Target, the large ribosomal subunit protein bL21c: MKYAIVEISGRQFWVETGKYYDFNRIPTKLGQEIILNRVLLVNNDGEVLVGKPYLDTVKIKGKVLEHRRGKKTIVYKMRPKKKTRKKQGHRQELTRILIEDITIK

Starting binder, a 92-residue minibinder: GEYYYQEFPDEEELEMLEKFDKLIIDALKSAKSLDELIEKLKEILKKVDDIRFLKMFIVQIFQILREEITNSELQEIMKPLLAAVMEMEANQ

Predicted complex (target, then binder):
């Protein structure tokens, strides 16, 4: 089984071949193929490799499925001396990527 | 159906991550060996009530540890932790 931990826009994500994930919007066309090149960790059938910080021998191919908005996120903020709850509506702009292949050279 | 991971934590997930952040740091400070740290981290992962979030938490452990221990130690720790997560997920 192949899986990896990748870094995208300063965040770390678990990815597996054959599955899709939502990331921060990537300005690409639907159906376009992308390469995830900031790979921090990969597992190849039980062999785990950790990058220093990146594994430049690992290539992850993804396909852009759609651009969407995430569900509305409500953020509660607490002040140190006063309980003040402030609702802030926010919907993330997301790009859904199918992970097609994880290649280890 | 479709298999979907939420890559951007909502408020509840963020609160869970903050709680586990402290547990992970406490384990790092109290463990006297790499083997002890591995076992403490496995116990933290067993406390995850919703199995669907195990992979999110193992990524968080990785994120914290890569700043705190050597790459050689990280390599050694992540293998048994990842195996444990995959076993927990397979059993549920």
């Amino acid at each position: 089984m192949k899986y990896a931990i990748v870094e995208i826009s300063g965040r770390q994500f678990w990815v597996e071949t054959g599955k899709y994930y939502d990331f921060n919007r990537i300005p690409t066309k639907l159906g376009q193929e992308i390469i995830l090149n900031r790979v921090l960790l990969v597992n190849n059938d039980g062999e785990v490799l950790v990058g220093k910080p990146y594994l430049d021998t690992v290539k992850i191919k993804g396909k852009v499925l759609e651009h969407r908005r995430g569900k509305k996120t409500i953020v509660y903020k607490m002040r140190p001396k006063k309980k003040t709850r402030k609702k802030q509506g926010h919907r993330q702009e997301l790009t859904r990527i199918l992970i097609e292949d994880i290649t280890i050279k | 159906g479709e298999y979907y991971y939420q890559e951007f934590p909502d408020e509840e997930e963020l609160e869970m991550l903050e709680k586990f952040d402290k547990l992970i740091i406490d384990a790092l400070k109290s463990a006297k060996s790499l083997d002890e740290l591995i076992e403490k981290l496995k116990e933290i992962l067993k406390k995850v009530d919703d199995i669907r979030f195990l992979k999110m938490f193992i990524v968080q452990i990785f994120q914290i540890l890569r700043e705190e221990i050597t790459n050689s130690e990280l390599q050694e720790i992540m293998k048994p932790l990842l195996a444990a997560v995959m076993e927990m997920e397979a059993n549920q």

The site lay mostly on target strands, with nonpolar I5, L40, L41, V48 and V50 alongside aromatic Y3 and W14. Binder helices 3 and 4 covered this surface, while the binder's N-terminal loop reached target F13 and D22. All structures and outcomes here were computed, and none was checked by experiment. Each candidate was compared with the parent sequence, the best design up to that point, and mutations always refer to the binder.

The first candidate was Y3W+F8A+R66G+K79M. Binder Y3 had grazed target Y20, F8 had rested on target R11, F13 and N24, and R66 and K79 had met target L40 and V48. With these mutations introduced, predicted binding became much looser. No reliable placement emerged. Losing the ring at 8 and putting flexible glycine in a helix were both plausible causes.

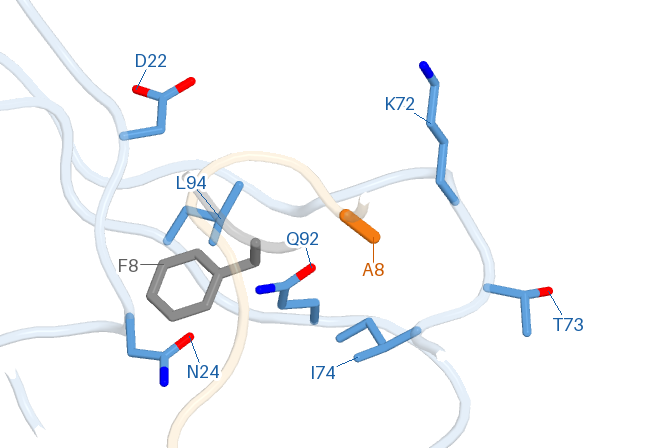
F8A near target N24, Q92 and L94, with the old side chain in gray, the new one in orange and target residues in blue. Throughout, dashed lines are the polar contacts of just the one model drawn; the text goes by what most predictions agree on, which may be fewer bonds.

Y5W+E7I+E11W+F62Y changed three residues with little or no target contact, plus F62, which sat against target I5, L40, L41 and V50. The prediction read: probably a much worse binder. The pose moved, Y62 retained only target L40, and binder R66 lost that residue. A hydroxyl may have been awkward in so nonpolar a patch.

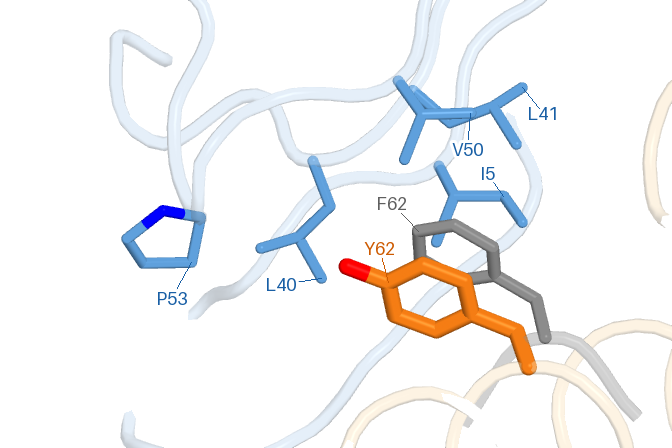
F62Y with target I5, L40, L41, V50 and P53.

Y3N+F62S+Q63N+L82S altered the light contact with target Y20, the F62 patch, a hydrogen bond to target Q12, and L82's contacts with target Y3, W14, L41 and V48. Predicted affinity roughly matched the parent sequence, which was retained. In a shifted pose, S62 and N63 made only faint contact, but S82 hydrogen-bonded to target Y3 and N43, and binder R66 to the backbone of target L40. These bonds may have offset the lost nonpolar contact.

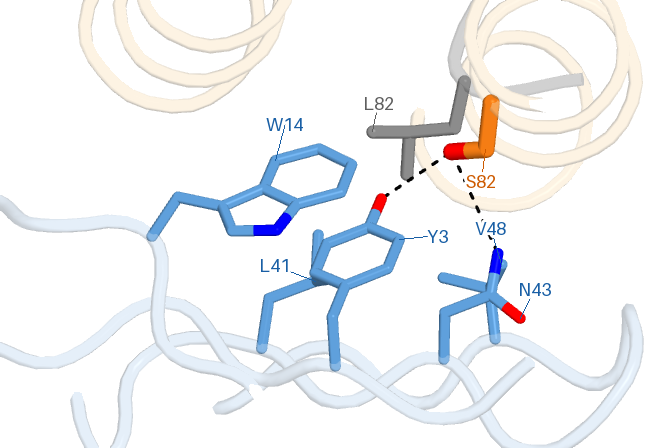
L82S with target Y3, W14, L41, N43 and V48.

In P9N+E11Q+R66K+L82V, the old residues at the interface were R66, on target L40, and L82, on target Y3, W14, L41 and V48. Computed affinity decreased sharply. The binder shifted, K66 made no lasting contact, and V82 reached only target Y3 and W14. Valine probably offered neither leucine's reach nor serine's hydrogen bonds.

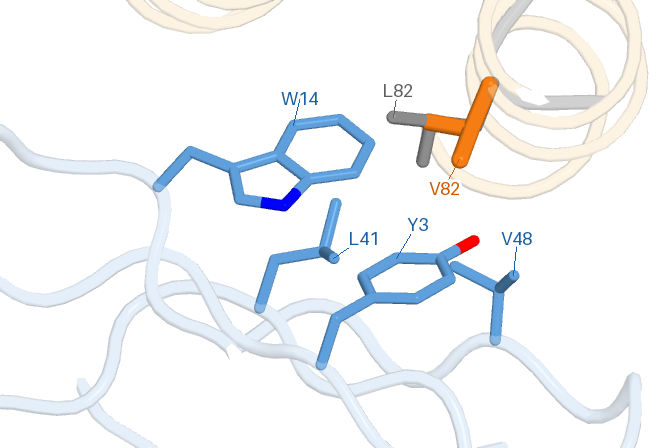
L82V with target Y3, W14, L41 and V48.

Y4H+K55A+F62D+Q75F replaced Y4 on target D22, K55 on target W14 and E16, F62 in its nonpolar patch, and Q75, which hydrogen-bonded to the backbone of target V48 and V50. The set was expected to lower affinity severely. The model found no dependable pose. A carboxylate among nonpolar side chains was likely costly, as was removing the salt bridge to target E16 and the Q75 amide.

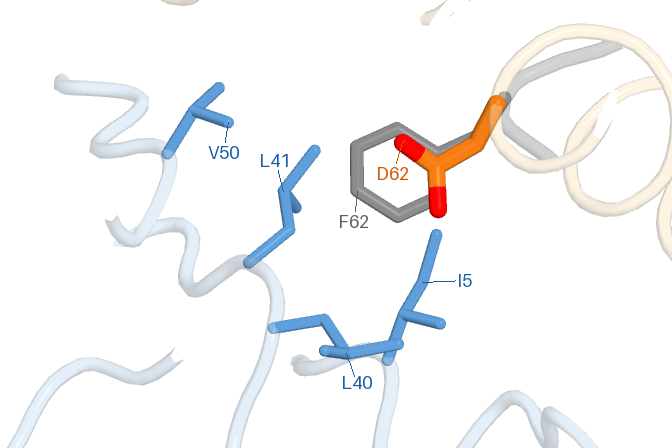
F62D overlaid on the parent sequence's pose, with target I5, L40, L41 and V50.

Next came Y3P+E7A+N71Q+M86E. Binder Y3 and E7 had brushed the target, N71 had bonded to the backbone of target G51, and M86 had lain against target M1, Y3 and W14. Predicted binding became tighter, and this candidate became the parent sequence. In an adjusted pose, E86 hydrogen-bonded to target Y3 and N43, and the longer Q71 bonded to the backbone of both target V50 and G51. P3 and A7 made no stable contact, so the added bonds were the likelier explanation, though neither mutation was tested alone.

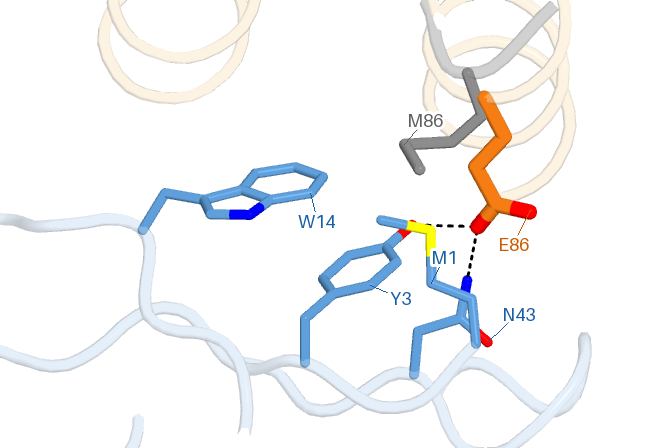
M86E with target M1, Y3, W14 and N43.

L14I+I58R+K79A+E86A changed L14, then touching target Y76 and M78, I58 on target W14, K79 on target V48, and the newly bonded E86. The computed verdict was probably a far worse binder. The complex could not be modelled with confidence. Alanine could not supply E86's hydrogen bonds, and arginine may have suited the target W14 ring less well than isoleucine.

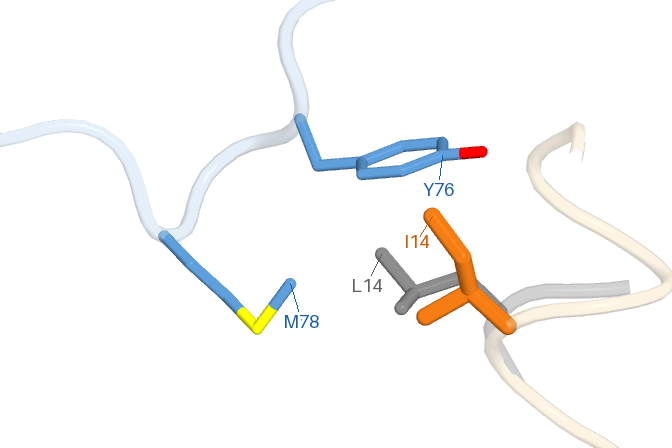
L14I overlaid on the parent sequence's pose, with target Y76 and M78.

In Y5Q+Q6S+Q63T+E76K, binder Y5 and E76 had had no regular partner, while Q6 had touched target F13 and Q63 target Q12. Predicted affinity increased, and all four mutations were carried into the new parent sequence. The pose shifted: Q5 lay against target Y21 and paired backbone to backbone with target D22, and binder P3 settled along target Y20 to D22. T63 hydrogen-bonded to target Q12, S6 made only light contact and K76 none, and Q71 lost its bond to target G51. The gain plausibly came from the loop lining up along the target strand.

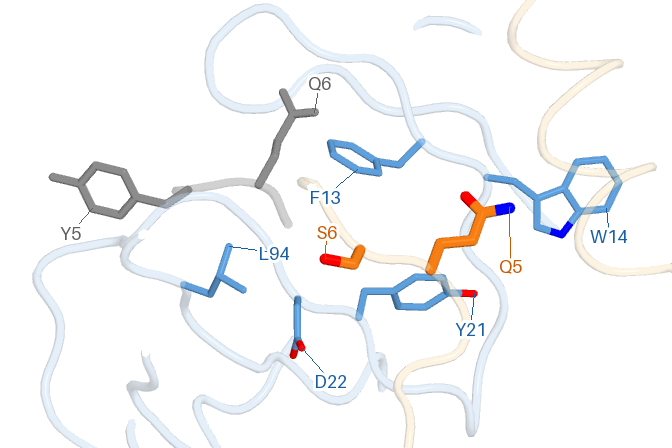
Q6S and Y5Q near target F13, Y21 and D22, with the earlier binder overlaid on the candidate's pose.

E2S+V59N+L82M+E86I involved E2, with a backbone bond to target Y20, V59, nestled among target I5, Q12, F13 and W14, and the helix 4 pair L82 and E86. Modelled affinity fell steeply. N59 bonded to the backbone of target W14 but left I5 and Q12, M82 lost target Y3 and V48, and I86 had no hydrogen bonds to offer. The new bond apparently could not make up for those losses.

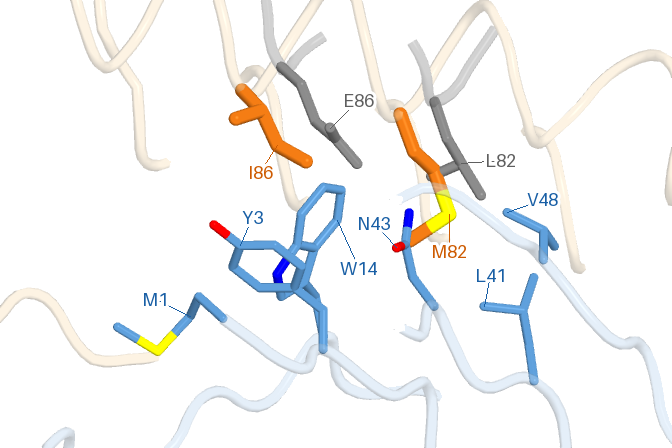
L82M and E86I with target Y3, W14, L41, N43 and V48.

S6N+A7V+Q75E+E86R changed the lightly engaged S6, the hydrogen-bonding Q75 and E86, and A7, which by then touched target F13 and F23 and made backbone bonds to target R11 and D22. It was expected to reduce affinity greatly. V7 lost those backbone bonds, and E75 lost the bond to target V48. R86 formed a salt bridge with target E16 but gave up the bonds to target Y3 and N43. Even valine may have been too bulky to keep the loop aligned.

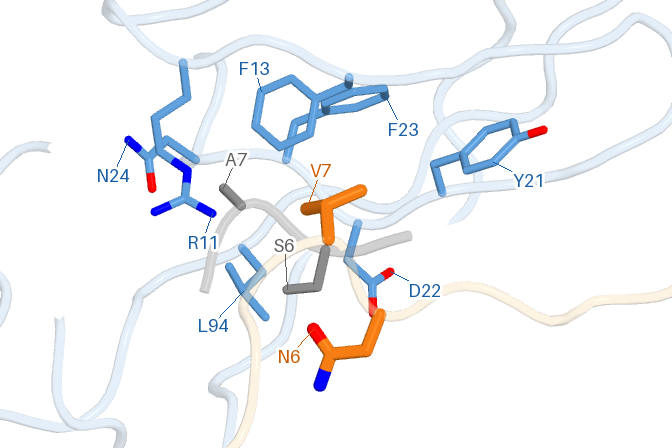
A7V and S6N near target R11, F13, Y21 and D22.

In P3E+F8K+L17I+T63M, the old P3 had lain along target Y20 to D22, F8 had met target Q92, T63 had bonded to target Q12, and L17 had been clear of the target. Predicted binding held about steady, and the parent sequence stayed. E3 sat near the like charge of target D22, K8 skimmed target Q92, and M63 touched target Q12 without a hydrogen bond. Binder Q71 regained its bond to target G51, but the contacts did not fully explain the tolerance.

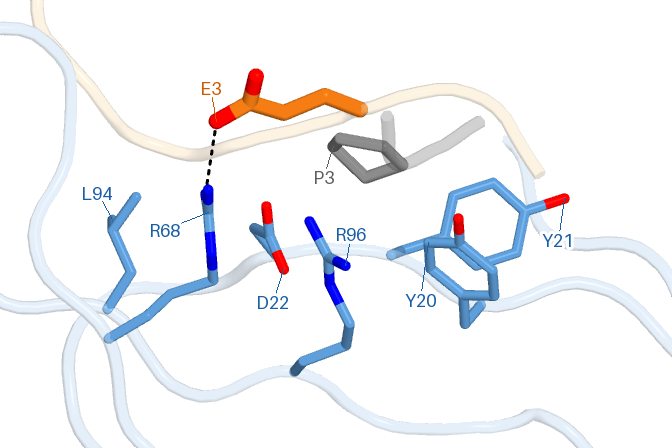
P3E near target Y20, Y21, D22 and R96.

E2D+A7Q+F8R+E86K replaced three loop residues, facing target Y20, D22 and Q92 respectively, and reversed the charge of E86 beside target Y3 and N43. The model's call was probably a worse binder. Q7 disengaged, binder Y4 and Q5 lost their backbone pairing, and K86 touched target Y3 without hydrogen bonding. Either the detached loop or the lost bonds at 86 could have been responsible.

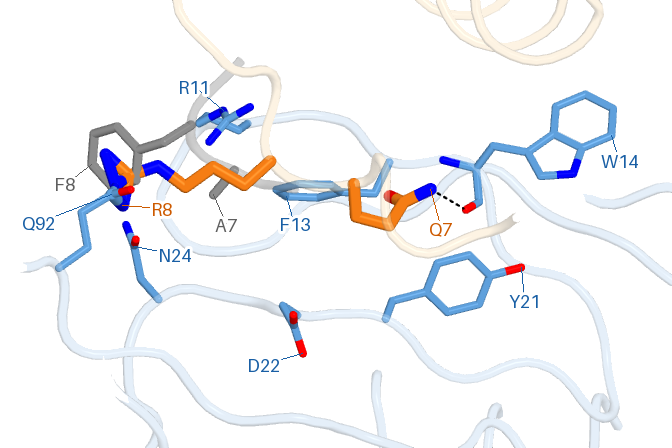
A7Q and F8R near target R11, F13, D22 and Q92, with the parent sequence overlaid on the candidate's pose.

F8K+V59I+R66Q+E89A changed F8 on target Q92, V59 between target I5 and W14, R66 on target L40, and E89, close to the like-charged target E16. Predicted affinity came out below the parent sequence. A89 removed the charge clash, but Q66 only grazed target L40, and both I59 and binder F62 lost target I5. Isoleucine's extra carbon may have held helix 3 slightly off the surface.

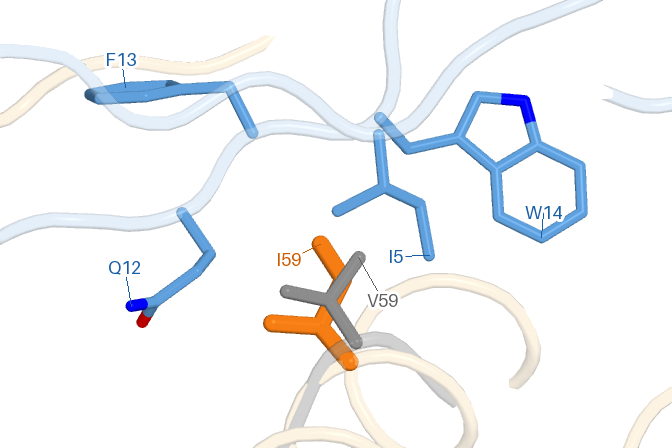
V59I with target I5, Q12, F13 and W14.

In Y4Q+S6N+A7Y+K55I, the old Y4 had touched target K19 and Y21 and paired with the backbone of target Y20. S6 and A7 had lain near target D22, and K55 had formed a salt bridge with target E16. Computed affinity decreased. N6 gained a bond to target D22, but positions 4, 5 and 7 lost their backbone pairing, and I55 kept only target W14. A large residue at 7 again seemed to dislodge the loop.

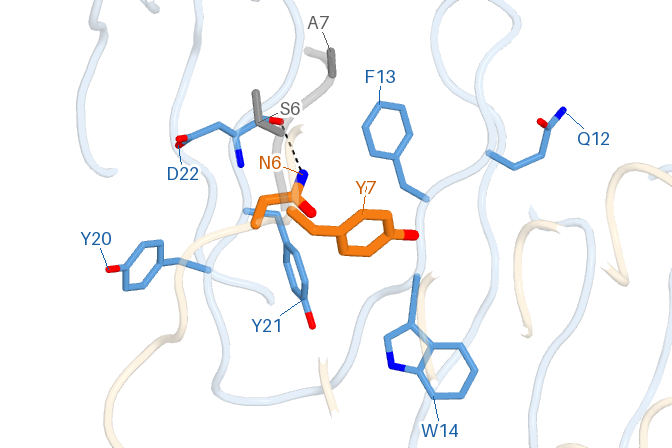
A7Y and S6N near target F13, Y21 and D22, with the parent sequence overlaid on the candidate's pose.

G1A+Q71F+L74M+E89Y altered G1, loosely beside target Y20 and R96, Q71 and L74, both on target V50, and E89 near target E16. This combination was expected to lower affinity. F71 spread over target V50 to K52 but made no hydrogen bond, and M74 drew back from target V50. New contacts from A1 to target R96 and Y89 to target M1 apparently did not compensate.

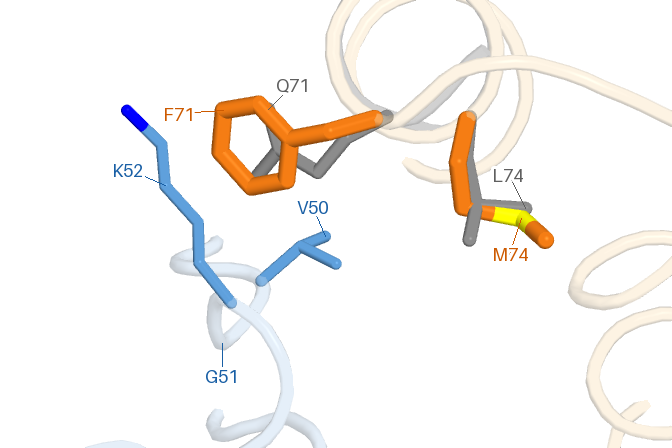
Q71F and L74M with target V50, G51 and K52.

K55R+Q71H+Q75L+L82I changed the salt bridge to target E16, both glutamines bonded to the target backbone at V50, and the leucine beside target W14. Predicted binding loosened. R55 and H71 preserved their predecessors' bonds, whereas L75 made no hydrogen bonds, I82 lost target W14, and binder E86 left target Y3. The contacts pointed to positions 75 and 82 as the likelier causes.

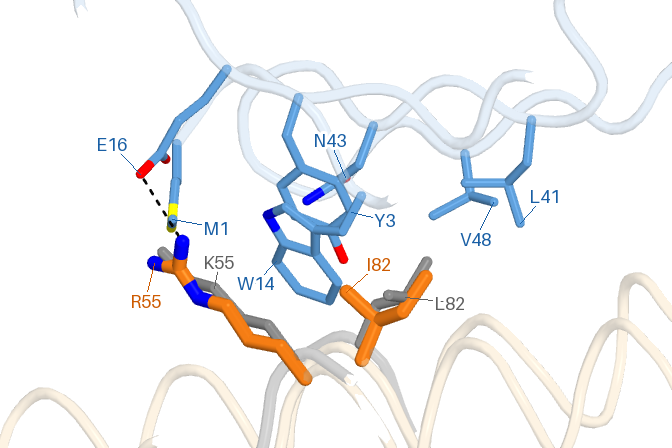
L82I and K55R near target Y3, W14, E16 and L41.

F8D+V59Q+F62Y+E86Q replaced F8 on target Q92, V59 and F62, which shared target I5, and E86 on target Y3 and N43. The prediction was probably a much worse binder. D8 and Q59 found hydrogen bonds to the target backbone, but neither Q59 nor Y62 reached target I5, and Y62 again kept only target L40. Q86 lost the glutamate's bonds, suggesting that the carboxylate mattered beyond its shape.

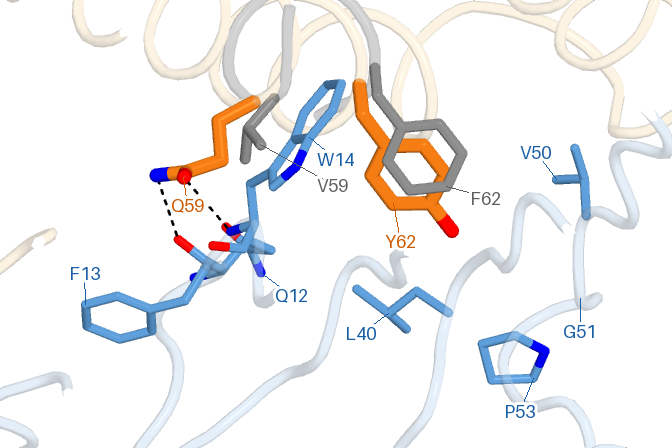
V59Q and F62Y near target Q12, F13, W14 and L40.

In Y4K+Q5L+Q71E+L82V, the old Y4 and Q5 had paired with target Y20 and D22, Q71 had bonded to target V50, and L82 had spanned target Y3, W14, L41 and V48. Predicted affinity dropped far below the parent sequence. The pairing vanished, with K4 near the like charges of target R68 and R96. V82 again missed target L41 and V48. E71 lost its bond, probably because a carboxylate cannot donate to a backbone carbonyl.

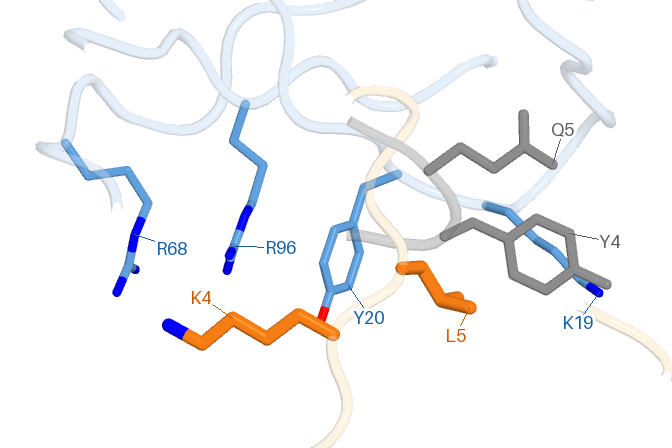
Y4K and Q5L near target K19, Y20, R68 and R96, with the parent sequence overlaid on the candidate's pose.

E2V+Y4Q+Q75Y+E86A changed E2 and Y4, both backbone-bonded to target Y20, along with Q75 on target V48 and V50 and E86 on target Y3 and N43. Modelled affinity declined. Q4 kept tyrosine's contacts, as expected of pairing made through the backbone. Y75 and A86 made no hydrogen bonds, however, and binder L74, M78 and K79 lost their contacts, suggesting that helix 4 had loosened.

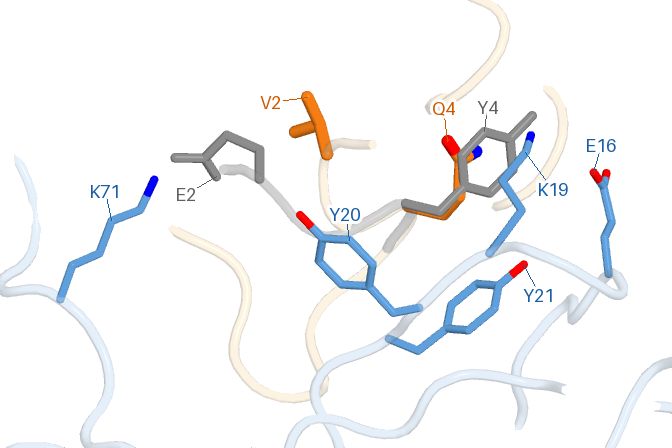
Y4Q and E2V near target K19, Y20 and Y21.

The best design overall carried Y3P+E7A+N71Q+M86E and Y5Q+Q6S+Q63T+E76K. It had a confidently modelled interface and was predicted to bind better than the start.

Final binder: GEPYQSAFPDEEELEMLEKFDKLIIDALKSAKSLDELIEKLKEILKKVDDIRFLKMFIVQIFTILREEITQSELQKIMKPLLAAVEEMEANQ

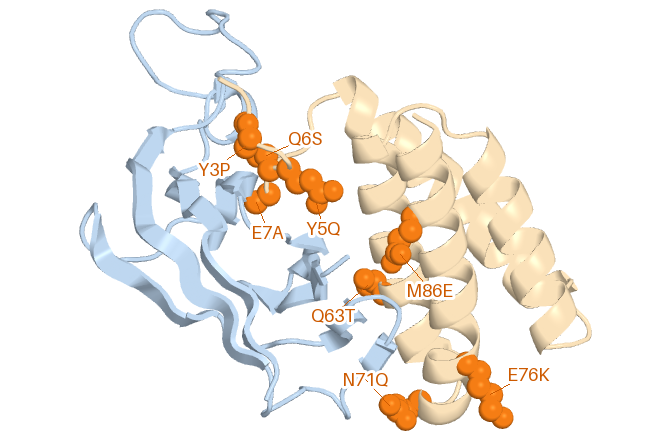
The final complex, with the target in pale blue, the binder in pale orange and side chains differing from the start as orange spheres.

Because mutations always came in groups, the preferences at single positions remained inferences. The predictions favored a nonpolar core, with binder I58, V59, F62, L74, M78 and L82 covering target I5, W14, L40, L41, V48 and V50. Candidates with tyrosine or aspartate at 62, or with any substitution tried at 59, fared worse, as did those with valine, isoleucine or methionine at 82. Serines at 62 and 82 were tolerated together, in a shifted pose with new hydrogen bonds.

Around that core, the predictions favored glutamate at 86 for target Y3 and N43, glutamines at 71 and 75 for the target backbone at V48 and V50, lysine at 55 for target E16, and arginine at 66 over target L40. Every candidate that replaced E86 or Q75 lost ground, while position 63 was more forgiving. They also favored an N-terminal loop paired along target Y20 to D22, with glutamine at 5 and a small alanine at 7. The changes they disfavored included added bulk at 7, a positive charge at 4, and trading the hydrogen-bonding residues of helix 4 for nonpolar ones.